# An antibody Fv against a PadR family regulator

The surface covered by this antibody consisted of a helix end, the loop leading out of it, and a neighboring helix with its own following loop. It offered nonpolar side chains, charged groups and exposed backbone. The target was a PadR family transcriptional regulator from Desulfovibrionaceae, possibly a single domain of the protein.

Target sequence: MVELTDCPCSGVNLPRFVQPVILAMLAEGPLHGYLVAQQLAETPLFRKQPPDATGVYRVLKAMEQNGVLRSDWEQDGGAARRRYALTDKGRSCLAQWGHTLIAHQTFLADLLVFLRSADKPSSSSSSSS

Starting Fv: VH: EVQLQESGPGLVKPGGSLSLSCAASGFTISDRYMSWVRQTPERGLEWVAYIRRDDVKQYAPSTVKGRFTVSRDNAKNTLYLQMNSLTSEDTAVYYCAANSHPLYRAFGYWGQGTLVTVSS VL: DIQMTQSPASLSASVGDRVTITCRASENILKYLAWYQQKPGKSPKLLVYNAKYLQEGVPSRFSGSGSGTDFSLTISSLQPEDFATYYCQHTAPPSGTFGSGTKLEIK

The predicted pose of the binder on its target:
Amino acid sequence: MVELTDCPCSGVNLPRFVQPVILAMLAEGPLHGYLVAQQLAETPLFRKQPPDATGVYRVLKAMEQNGVLRSDWEQDGGAARRRYALTDKGRSCLAQWGHTLIAHQTFLADLLVFLRSADKPSSSSSSSS
Amino acid sequence: EVQLQESGPGLVKPGGSLSLSCAASGFTISDRYMSWVRQTPERGLEWVAYIRRDDVKQYAPSTVKGRFTVSRDNAKNTLYLQMNSLTSEDTAVYYCAANSHPLYRAFGYWGQGTLVTVSS
Amino acid sequence: DIQMTQSPASLSASVGDRVTITCRASENILKYLAWYQQKPGKSPKLLVYNAKYLQEGVPSRFSGSGSGTDFSLTISSLQPEDFATYYCQHTAPPSGTFGSGTKLEIK
């Protein structure tokens, strides 16, 4: 019995791709930042380890500083809330993420073939059928 | 508590017009993908129109003839459907619907429905 | 226009039965498919979104599967409250076409 829960091989260090999910959420219109954070935590992609709200707000700020998002400070009925939207650069970035993830998918498929070949018993070890 | 409430029943003669409204409470309609869906026993559920958060509108082919217009008033938190040049085939229960997650267009919230009758 | 073909149109089954309802799209819709339950006199209720994800509050006896053009909804152990009409819906833009429905009757 081997415990691998703290080993990187359990997947704890894999990239989570939060930015392209945020871009996809904003593709059809703006959203308030608190809704982005809430809906990221509720999406099936992240159910096992939801991103925390503070981390999401840092990502949103970084994405705005990088010019892929813009925001307005909205004063509605009760509270001032930041509302985010894609810029033109953000839409281009979303499209590029599609290509990047397809290439990454191919890499992972090839890696799995390599790993599964290395894990198989030698074919010279024959047991007659 | 999330709630969608359509305007009350409407009776209109063929060729006439009717405007439906759907008041939302418990959420802000500008944060949702909003839709009108209608239903008859013969045809089942038929989508009618959508409006995206960026005000891009889409219409089902049955409404492609320019008779229906979807819109919203964010200040009143209300969705509208303007229906013109009505025929008896437009008689149906009309539902207001909204998605529950921004990544998914499936409708997690529905109004109770309102009957529109087009008859002489 | 994407057409959604649901089968069967009606189905009778007993409490405890495993039932499967299918939906076929006229072209590849990836996983953009939802399932709804509707009881007489009520609004539709979302059961499944994105082909396989269960909506909050839906019992675990419901499951969705499929991708591309062929999709199914399975009820693993039919309960009396599952008597309803079930609709699939294509949820990818530009359309949201519904299937014609499957009426589930309990023997």

Every structure and binding outcome here was a computed estimate, presumably reasonable but never measured. Numbering runs sequentially along each chain, and binder residues are labeled heavy or light.

At the start, heavy Arg52, Arg53 and Asp54 in CDR-H2 met the target loop around Glu28, which also formed a salt bridge with heavy Arg105 in CDR-H3. Heavy Pro102 and Leu103 lay on the patch around target Met25. Heavy Asp31 reached target His32 and Leu35, while light Tyr49 and Tyr53 rested against target Pro44. Each variant was made from the running best, initially this design, and compared with it.

## Heavy Arg52 to Gly and light Tyr49 to Val

Once heavy Arg52 to Gly and light Tyr49 to Val were introduced, the predicted interaction weakened sharply. The arginine had lain against target Glu28, and the framework tyrosine had covered target Pro44 and hydrogen-bonded to Arg47. The variant had no reliable binding orientation. Both smaller residues plausibly gave up contact, but their effects could not be separated.

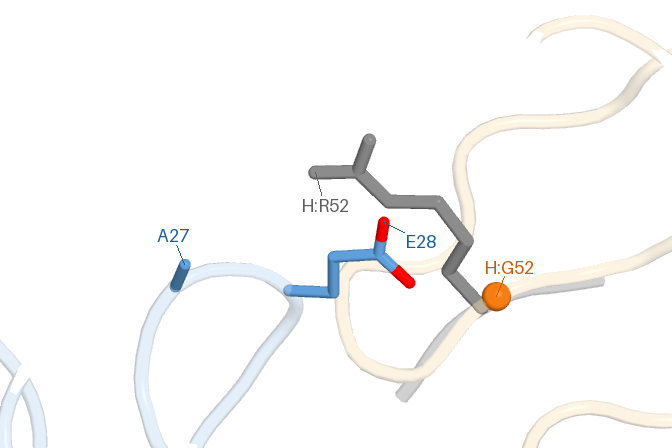
Heavy Arg52 to Gly, overlaid on the earlier pose near target Ala27 and Glu28, with the old side chain gray, the new one orange and target residues blue. Each close-up shows one of several predicted models, with close polar atoms joined by dashes; a bond that most other predictions lack is treated as absent in the text.

## Light Ala92 to Tyr

The light Ala92 to Tyr mutation boosted predicted affinity. Neither residue at this CDR-L3 position made lasting contact with the target, so the contacts did not explain the gain. The larger ring may have steadied neighboring loops. This variant became the running best.

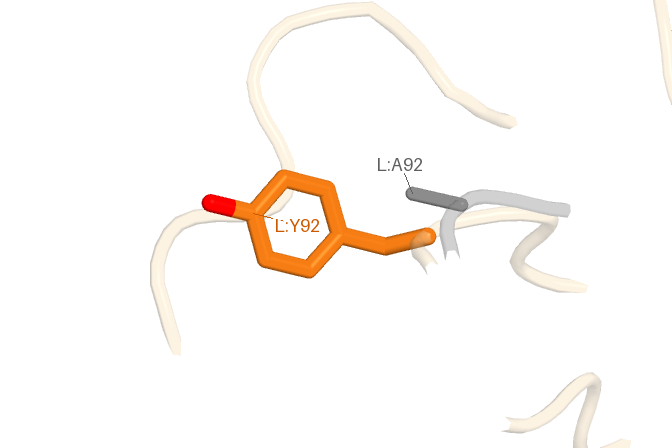
Light Ala92 to Tyr, with no target residue near enough to draw.

## Heavy Pro102 to Val

With heavy Pro102 to Val, the Fv was predicted to bind about as well as before. Valine kept proline's contacts with target Met25, Leu31 and Gln39 and added a hydrogen bond from its backbone to Gln39. A compact nonpolar residue of either kind apparently suited this patch, and the extra bond brought no clear benefit. Proline was retained.

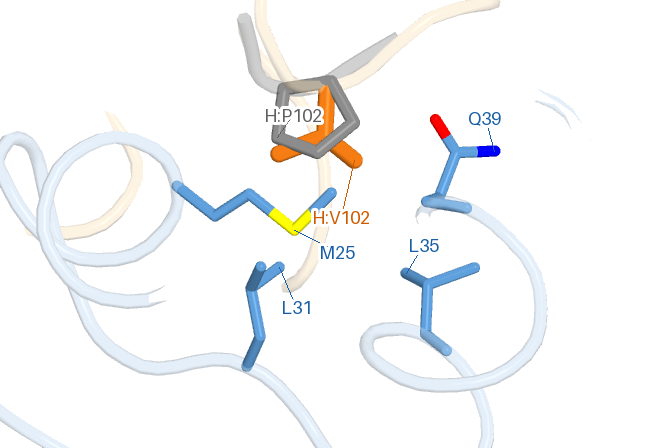
Heavy Pro102 to Val beside target Met25, Leu31, Leu35 and Gln39.

## Heavy Tyr33 to Gly and heavy Phe107 to Leu

Introducing heavy Tyr33 to Gly and Phe107 to Leu increased predicted affinity. Tyr33, in CDR-H1, had only grazed target Glu28, and glycine made no stable contact. Position 107, in CDR-H3, made none before or after.

The surroundings shifted, however. Heavy Tyr50 gained a hydrogen bond to target Glu28, heavy His101 settled against target Thr43, and heavy Arg52 came near the similarly charged target Arg91. Heavy Asp54 stopped packing against Glu28, and heavy Ser30 lost a backbone hydrogen bond to target Arg83. Removing bulk may have let the loops seat better, though neither mutation could be credited alone. Both joined light Tyr92 in the running best.

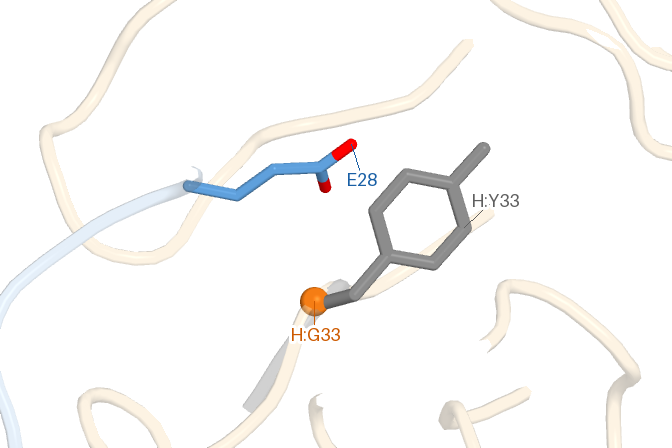
Heavy Tyr33 to Gly near target Glu28.

## Heavy Arg53 to Leu

Once heavy Arg53 to Leu was introduced, predicted binding fell steeply. Arginine had hydrogen-bonded to the backbone of target Met25, Gly29 and Pro30, paired its own backbone with that of Glu28, and lain against Glu28, Gly29 and Leu31. With leucine, no dependable pose emerged. Arginine's guanidinium group can donate hydrogen bonds to several carbonyls at once, and a hydrocarbon side chain presumably left those acceptors unsatisfied.

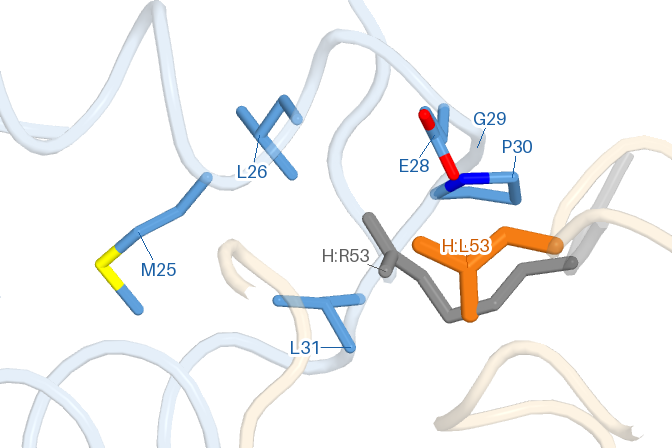
Heavy Arg53 to Leu, overlaid on the earlier pose beside target Met25, Leu26 and Glu28 through Leu31.

## Heavy Arg52 to Asn

The heavy Arg52 to Asn mutation severely compromised predicted affinity. Arginine had rested on target Glu28, close to Arg91, and the asparagine variant could not be placed with confidence. Any relief of repulsion from Arg91 was evidently insufficient. The short, neutral amide probably lacked the reach or the charge to partner Glu28.

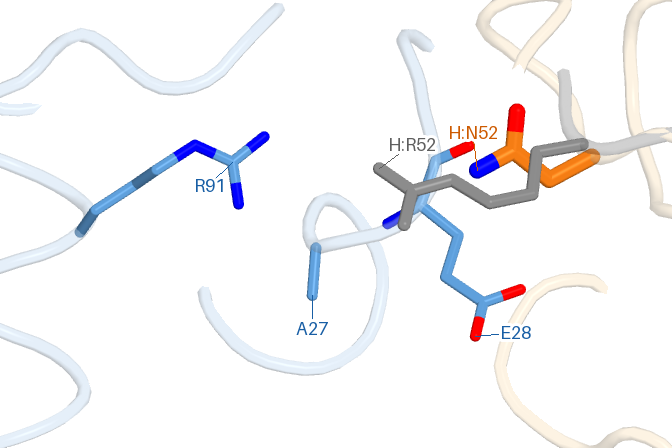
Heavy Arg52 to Asn, overlaid on the earlier pose near target Ala27, Glu28 and Arg91.

## Heavy Asp54 to Asn and light Tyr49 to Trp

Heavy Asp54 to Asn together with light Tyr49 to Trp made the Fv bind worse in the prediction. Asparagine preserved the backbone pairing with target Glu28 and the contact with Gly29, and tryptophan still covered target Pro44. Heavy Arg52 was no longer near target Arg91. These contacts did not account for the decline, which might have reflected either the lost negative charge or the bulkier ring. Both mutations were dropped.

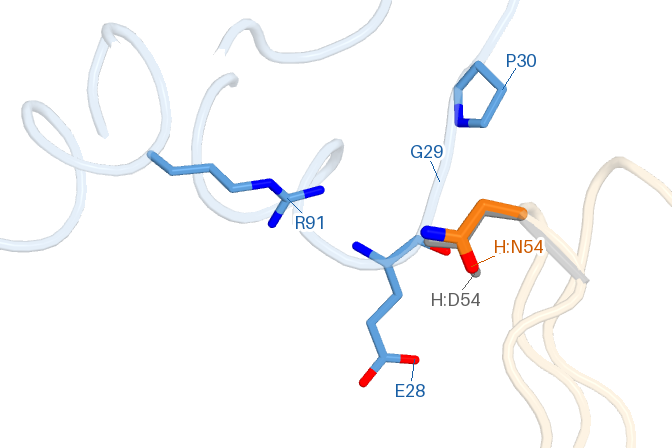
Heavy Asp54 to Asn beside target Glu28, Gly29, Pro30 and Arg91.

## Heavy Ser100 to Lys

Introducing heavy Ser100 to Lys left predicted affinity essentially unchanged. Both residues only brushed target Gln39, suggesting that the added charge found no partner. Nearby in CDR-H3, heavy Tyr104 gained a hydrogen bond to target Thr43 as heavy His101 lost its contact there. Serine stayed.

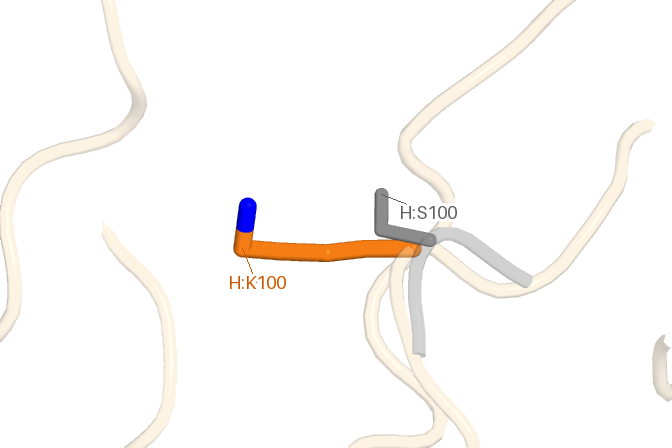
Heavy Ser100 to Lys, with no target residue within drawing range.

## Heavy Arg53 to Leu and heavy Asp54 to Leu

Once heavy Arg53 to Leu and Asp54 to Leu were introduced, the modelled interaction became much weaker. The Fv adopted a different pose, in which Leu53 had no stable contact. Leu54 left target Glu28 and Gly29 for Val21, Thr43 and Leu45, with a hydrogen bond from its backbone to Thr43. This largely nonpolar contact seemed a poor replacement for the original hydrogen-bond network.

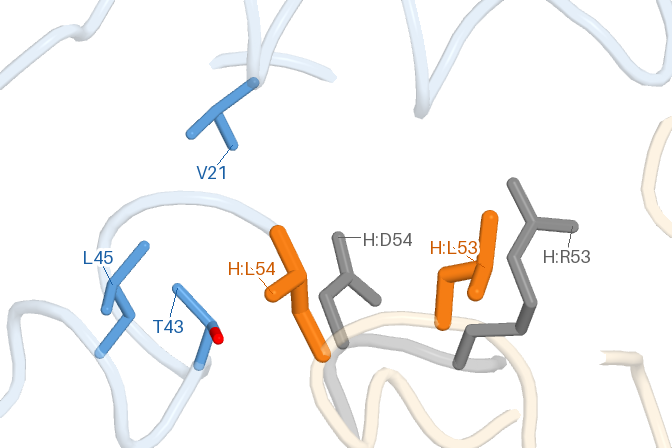
Heavy Arg53 to Leu and Asp54 to Leu, with the old binder overlaid on the new pose near target Val21, Thr43 and Leu45.

## Heavy Pro102 to Val and light Lys31 to Arg

The heavy Pro102 to Val and light Lys31 to Arg mutations together spared predicted affinity. Valine again kept the contacts with target Met25, Leu31 and Gln39 and added its backbone bond to Gln39. Light position 31, in CDR-L1, engaged nothing consistently with either residue. At target Glu28, heavy Asp54 regained packing while heavy Tyr50 lost its hydrogen bond. The exchange appeared even, and the running best stood.

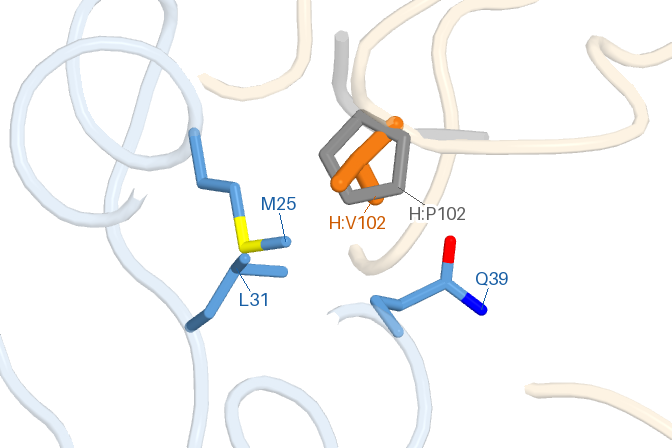
Heavy Pro102 to Val against target Met25, Leu31 and Gln39.

## Heavy Pro102 to Gly and heavy Arg105 to Leu

With heavy Pro102 to Gly and Arg105 to Leu, the Fv was predicted to bind far worse. No trustworthy pose remained. Glycine removed the ring that had covered target Met25, Leu31 and Gln39 and probably loosened CDR-H3, while leucine could not form the salt bridge to target Glu28. Either loss, or both, could have been responsible.

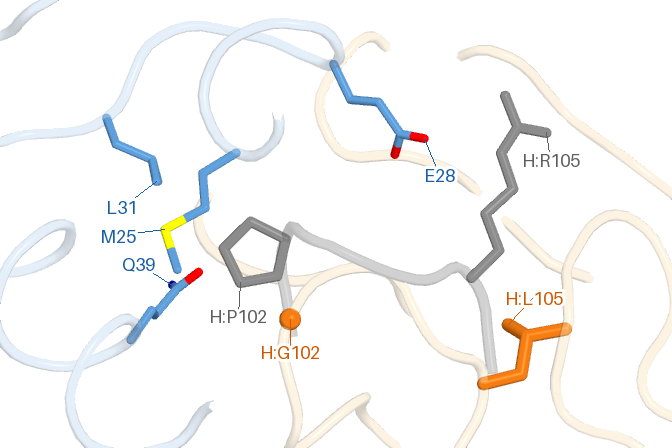
Heavy Pro102 to Gly and Arg105 to Leu, with target Met25, Glu28, Leu31 and Gln39.

## Light Lys31 to Arg

Introducing light Lys31 to Arg alone made no appreciable difference to predicted affinity. Neither side chain held a contact with the target, and both carried a positive charge, so there was presumably little to change. Lysine was kept.

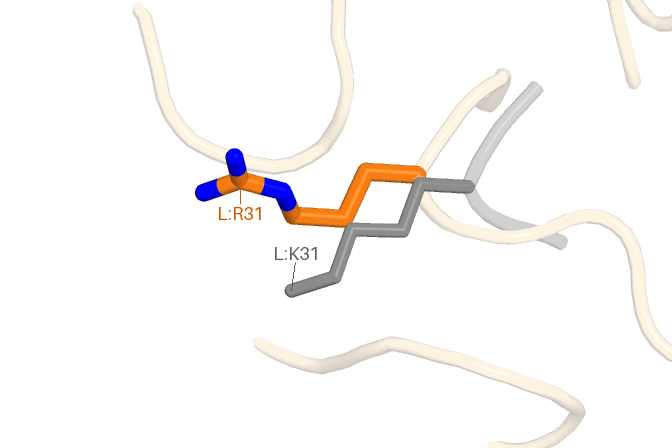
Light Lys31 to Arg, with no target residue close enough to appear.

## Heavy Tyr50 to His and heavy Ser100 to Asp

Once heavy Tyr50 to His and Ser100 to Asp were introduced, the predicted interaction persisted at about the same strength. The shorter histidine lost tyrosine's hydrogen bond to target Glu28, while heavy Asp54 resumed packing there. Aspartate, like serine, merely grazed target Gln39. The Tyr50 bond thus looked dispensable, and position 100 seemed indifferent to charge. Neither mutation was carried forward.

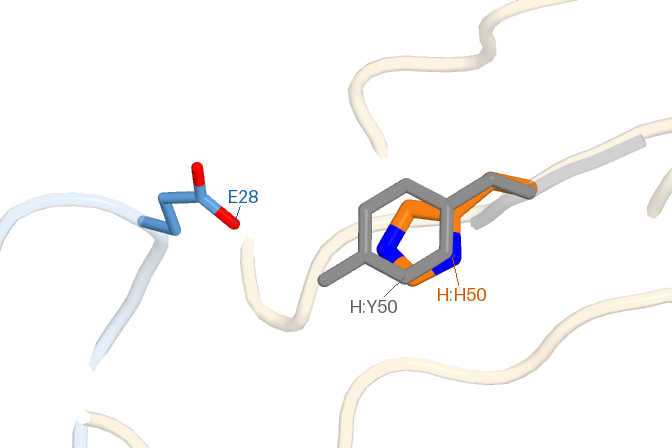
Heavy Tyr50 to His near target Glu28.

## Heavy Arg52 to Gln and light Pro93 to Tyr

The heavy Arg52 to Gln and light Pro93 to Tyr mutations compromised predicted affinity. Glutamine still lay against target Glu28, now joined by heavy Tyr50, and carried no charge to repel target Arg91. Light Tyr93 lost proline's marginal contact with Glu28. Being longer than asparagine, glutamine may have better preserved the pose, but the decline could have come from the missing positive charge or from the altered CDR-L3. The pair was discarded.

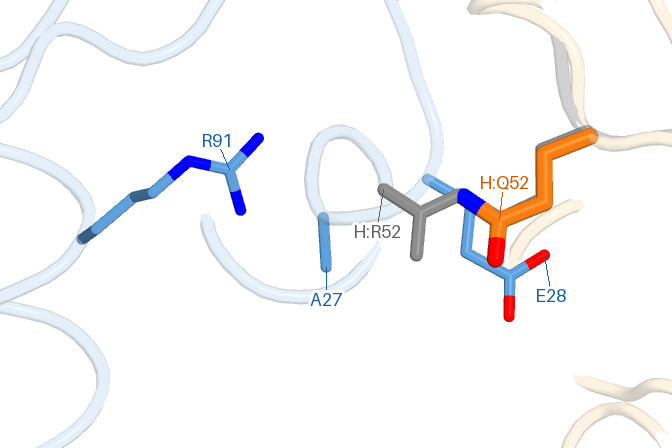
Heavy Arg52 to Gln beside target Ala27, Glu28 and Arg91.

## Heavy Ala106 to Ser

With heavy Ala106 to Ser, the Fv was expected to bind much as before. Neither residue made steady contact with the target, so the added hydroxyl probably mattered little. Target Thr43 again exchanged packing with heavy His101 for a hydrogen bond with heavy Tyr104. Alanine remained.

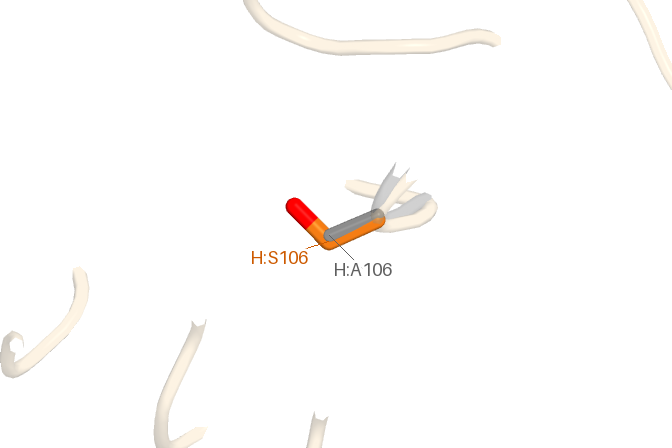
Heavy Ala106 to Ser, with no target residue near enough to show.

## Heavy Arg53 to Ile

Introducing heavy Arg53 to Ile greatly decreased predicted affinity. The variant lacked a credible pose. Like leucine, isoleucine had no side-chain donors for the backbone of target Met25, Gly29 and Pro30, which supported the inference that nonpolar bulk could not substitute here.

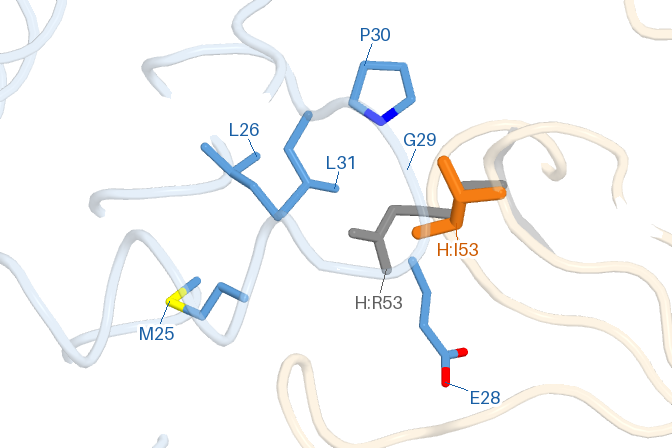
Heavy Arg53 to Ile, overlaid on the earlier pose by target Met25, Leu26 and Glu28 through Leu31.

## Heavy Arg52 to Lys and heavy Arg53 to His

Once heavy Arg52 to Lys and Arg53 to His were introduced, the predicted interaction weakened drastically. The arginines had engaged target Glu28 and the surrounding backbone, and without them the binding orientation was uncertain. Lysine kept the charge and histidine could donate a hydrogen bond, but neither offered guanidinium's broad array of donors. Their individual costs remained unresolved.

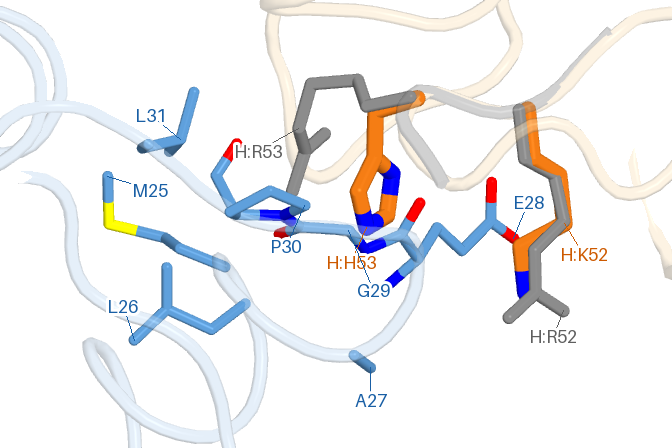
Heavy Arg52 to Lys and Arg53 to His, overlaid on the earlier pose along target Met25 through Leu31.

## The resulting design

The best design overall combined light Ala92 to Tyr with heavy Tyr33 to Gly and Phe107 to Leu. It was predicted to bind far better than the start, with a confidently modelled interface, although none of its new residues made steady contact with the target.

Final Fv: VH: EVQLQESGPGLVKPGGSLSLSCAASGFTISDRGMSWVRQTPERGLEWVAYIRRDDVKQYAPSTVKGRFTVSRDNAKNTLYLQMNSLTSEDTAVYYCAANSHPLYRALGYWGQGTLVTVSS VL: DIQMTQSPASLSASVGDRVTITCRASENILKYLAWYQQKPGKSPKLLVYNAKYLQEGVPSRFSGSGSGTDFSLTISSLQPEDFATYYCQHTYPPSGTFGSGTKLEIK

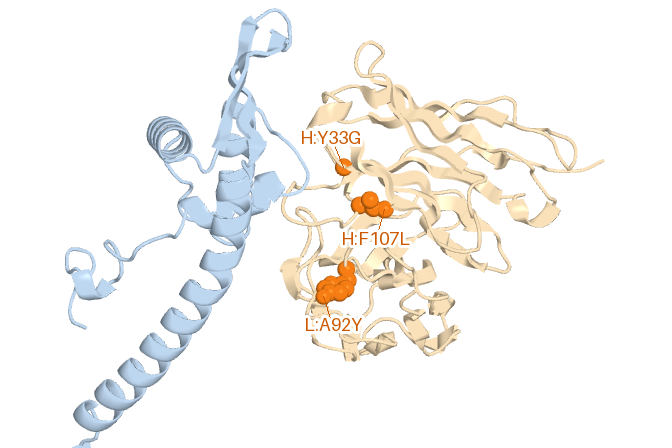
The final complex, with the target pale blue, the binder pale orange and side chains differing from the start as orange spheres.

## What this target wants from a binder

The predictions favored arginines around target Glu28 and its loop. Heavy Arg53 supplied hydrogen bonds to the exposed backbone, and heavy Arg52 lay against Glu28 despite the nearby target Arg91. Every variant replacing either fared worse. Heavy Arg105 added a salt bridge and heavy Asp54 a backbone pairing, though neither was tested alone.

Beside that polar site, the predictions favored compact nonpolar side chains over target Ala24, Met25 and Leu31: proline or valine at heavy 102, next to the untested heavy Leu103. Light Tyr49 and Tyr53 covered target Pro44, and both variants that replaced Tyr49 declined, each with a second mutation present.

The changes to avoid, on these predictions, were nonpolar residues at heavy 53, short ones at heavy 52, and removing heavy Pro102 and Arg105 together. Heavy 50, 100 and 106 and light 31 tolerated the substitutions tried. The predicted gains came from keeping the central contacts and changing side-chain size around them, with tyrosine at light 92 and the smaller pair at heavy 33 and 107.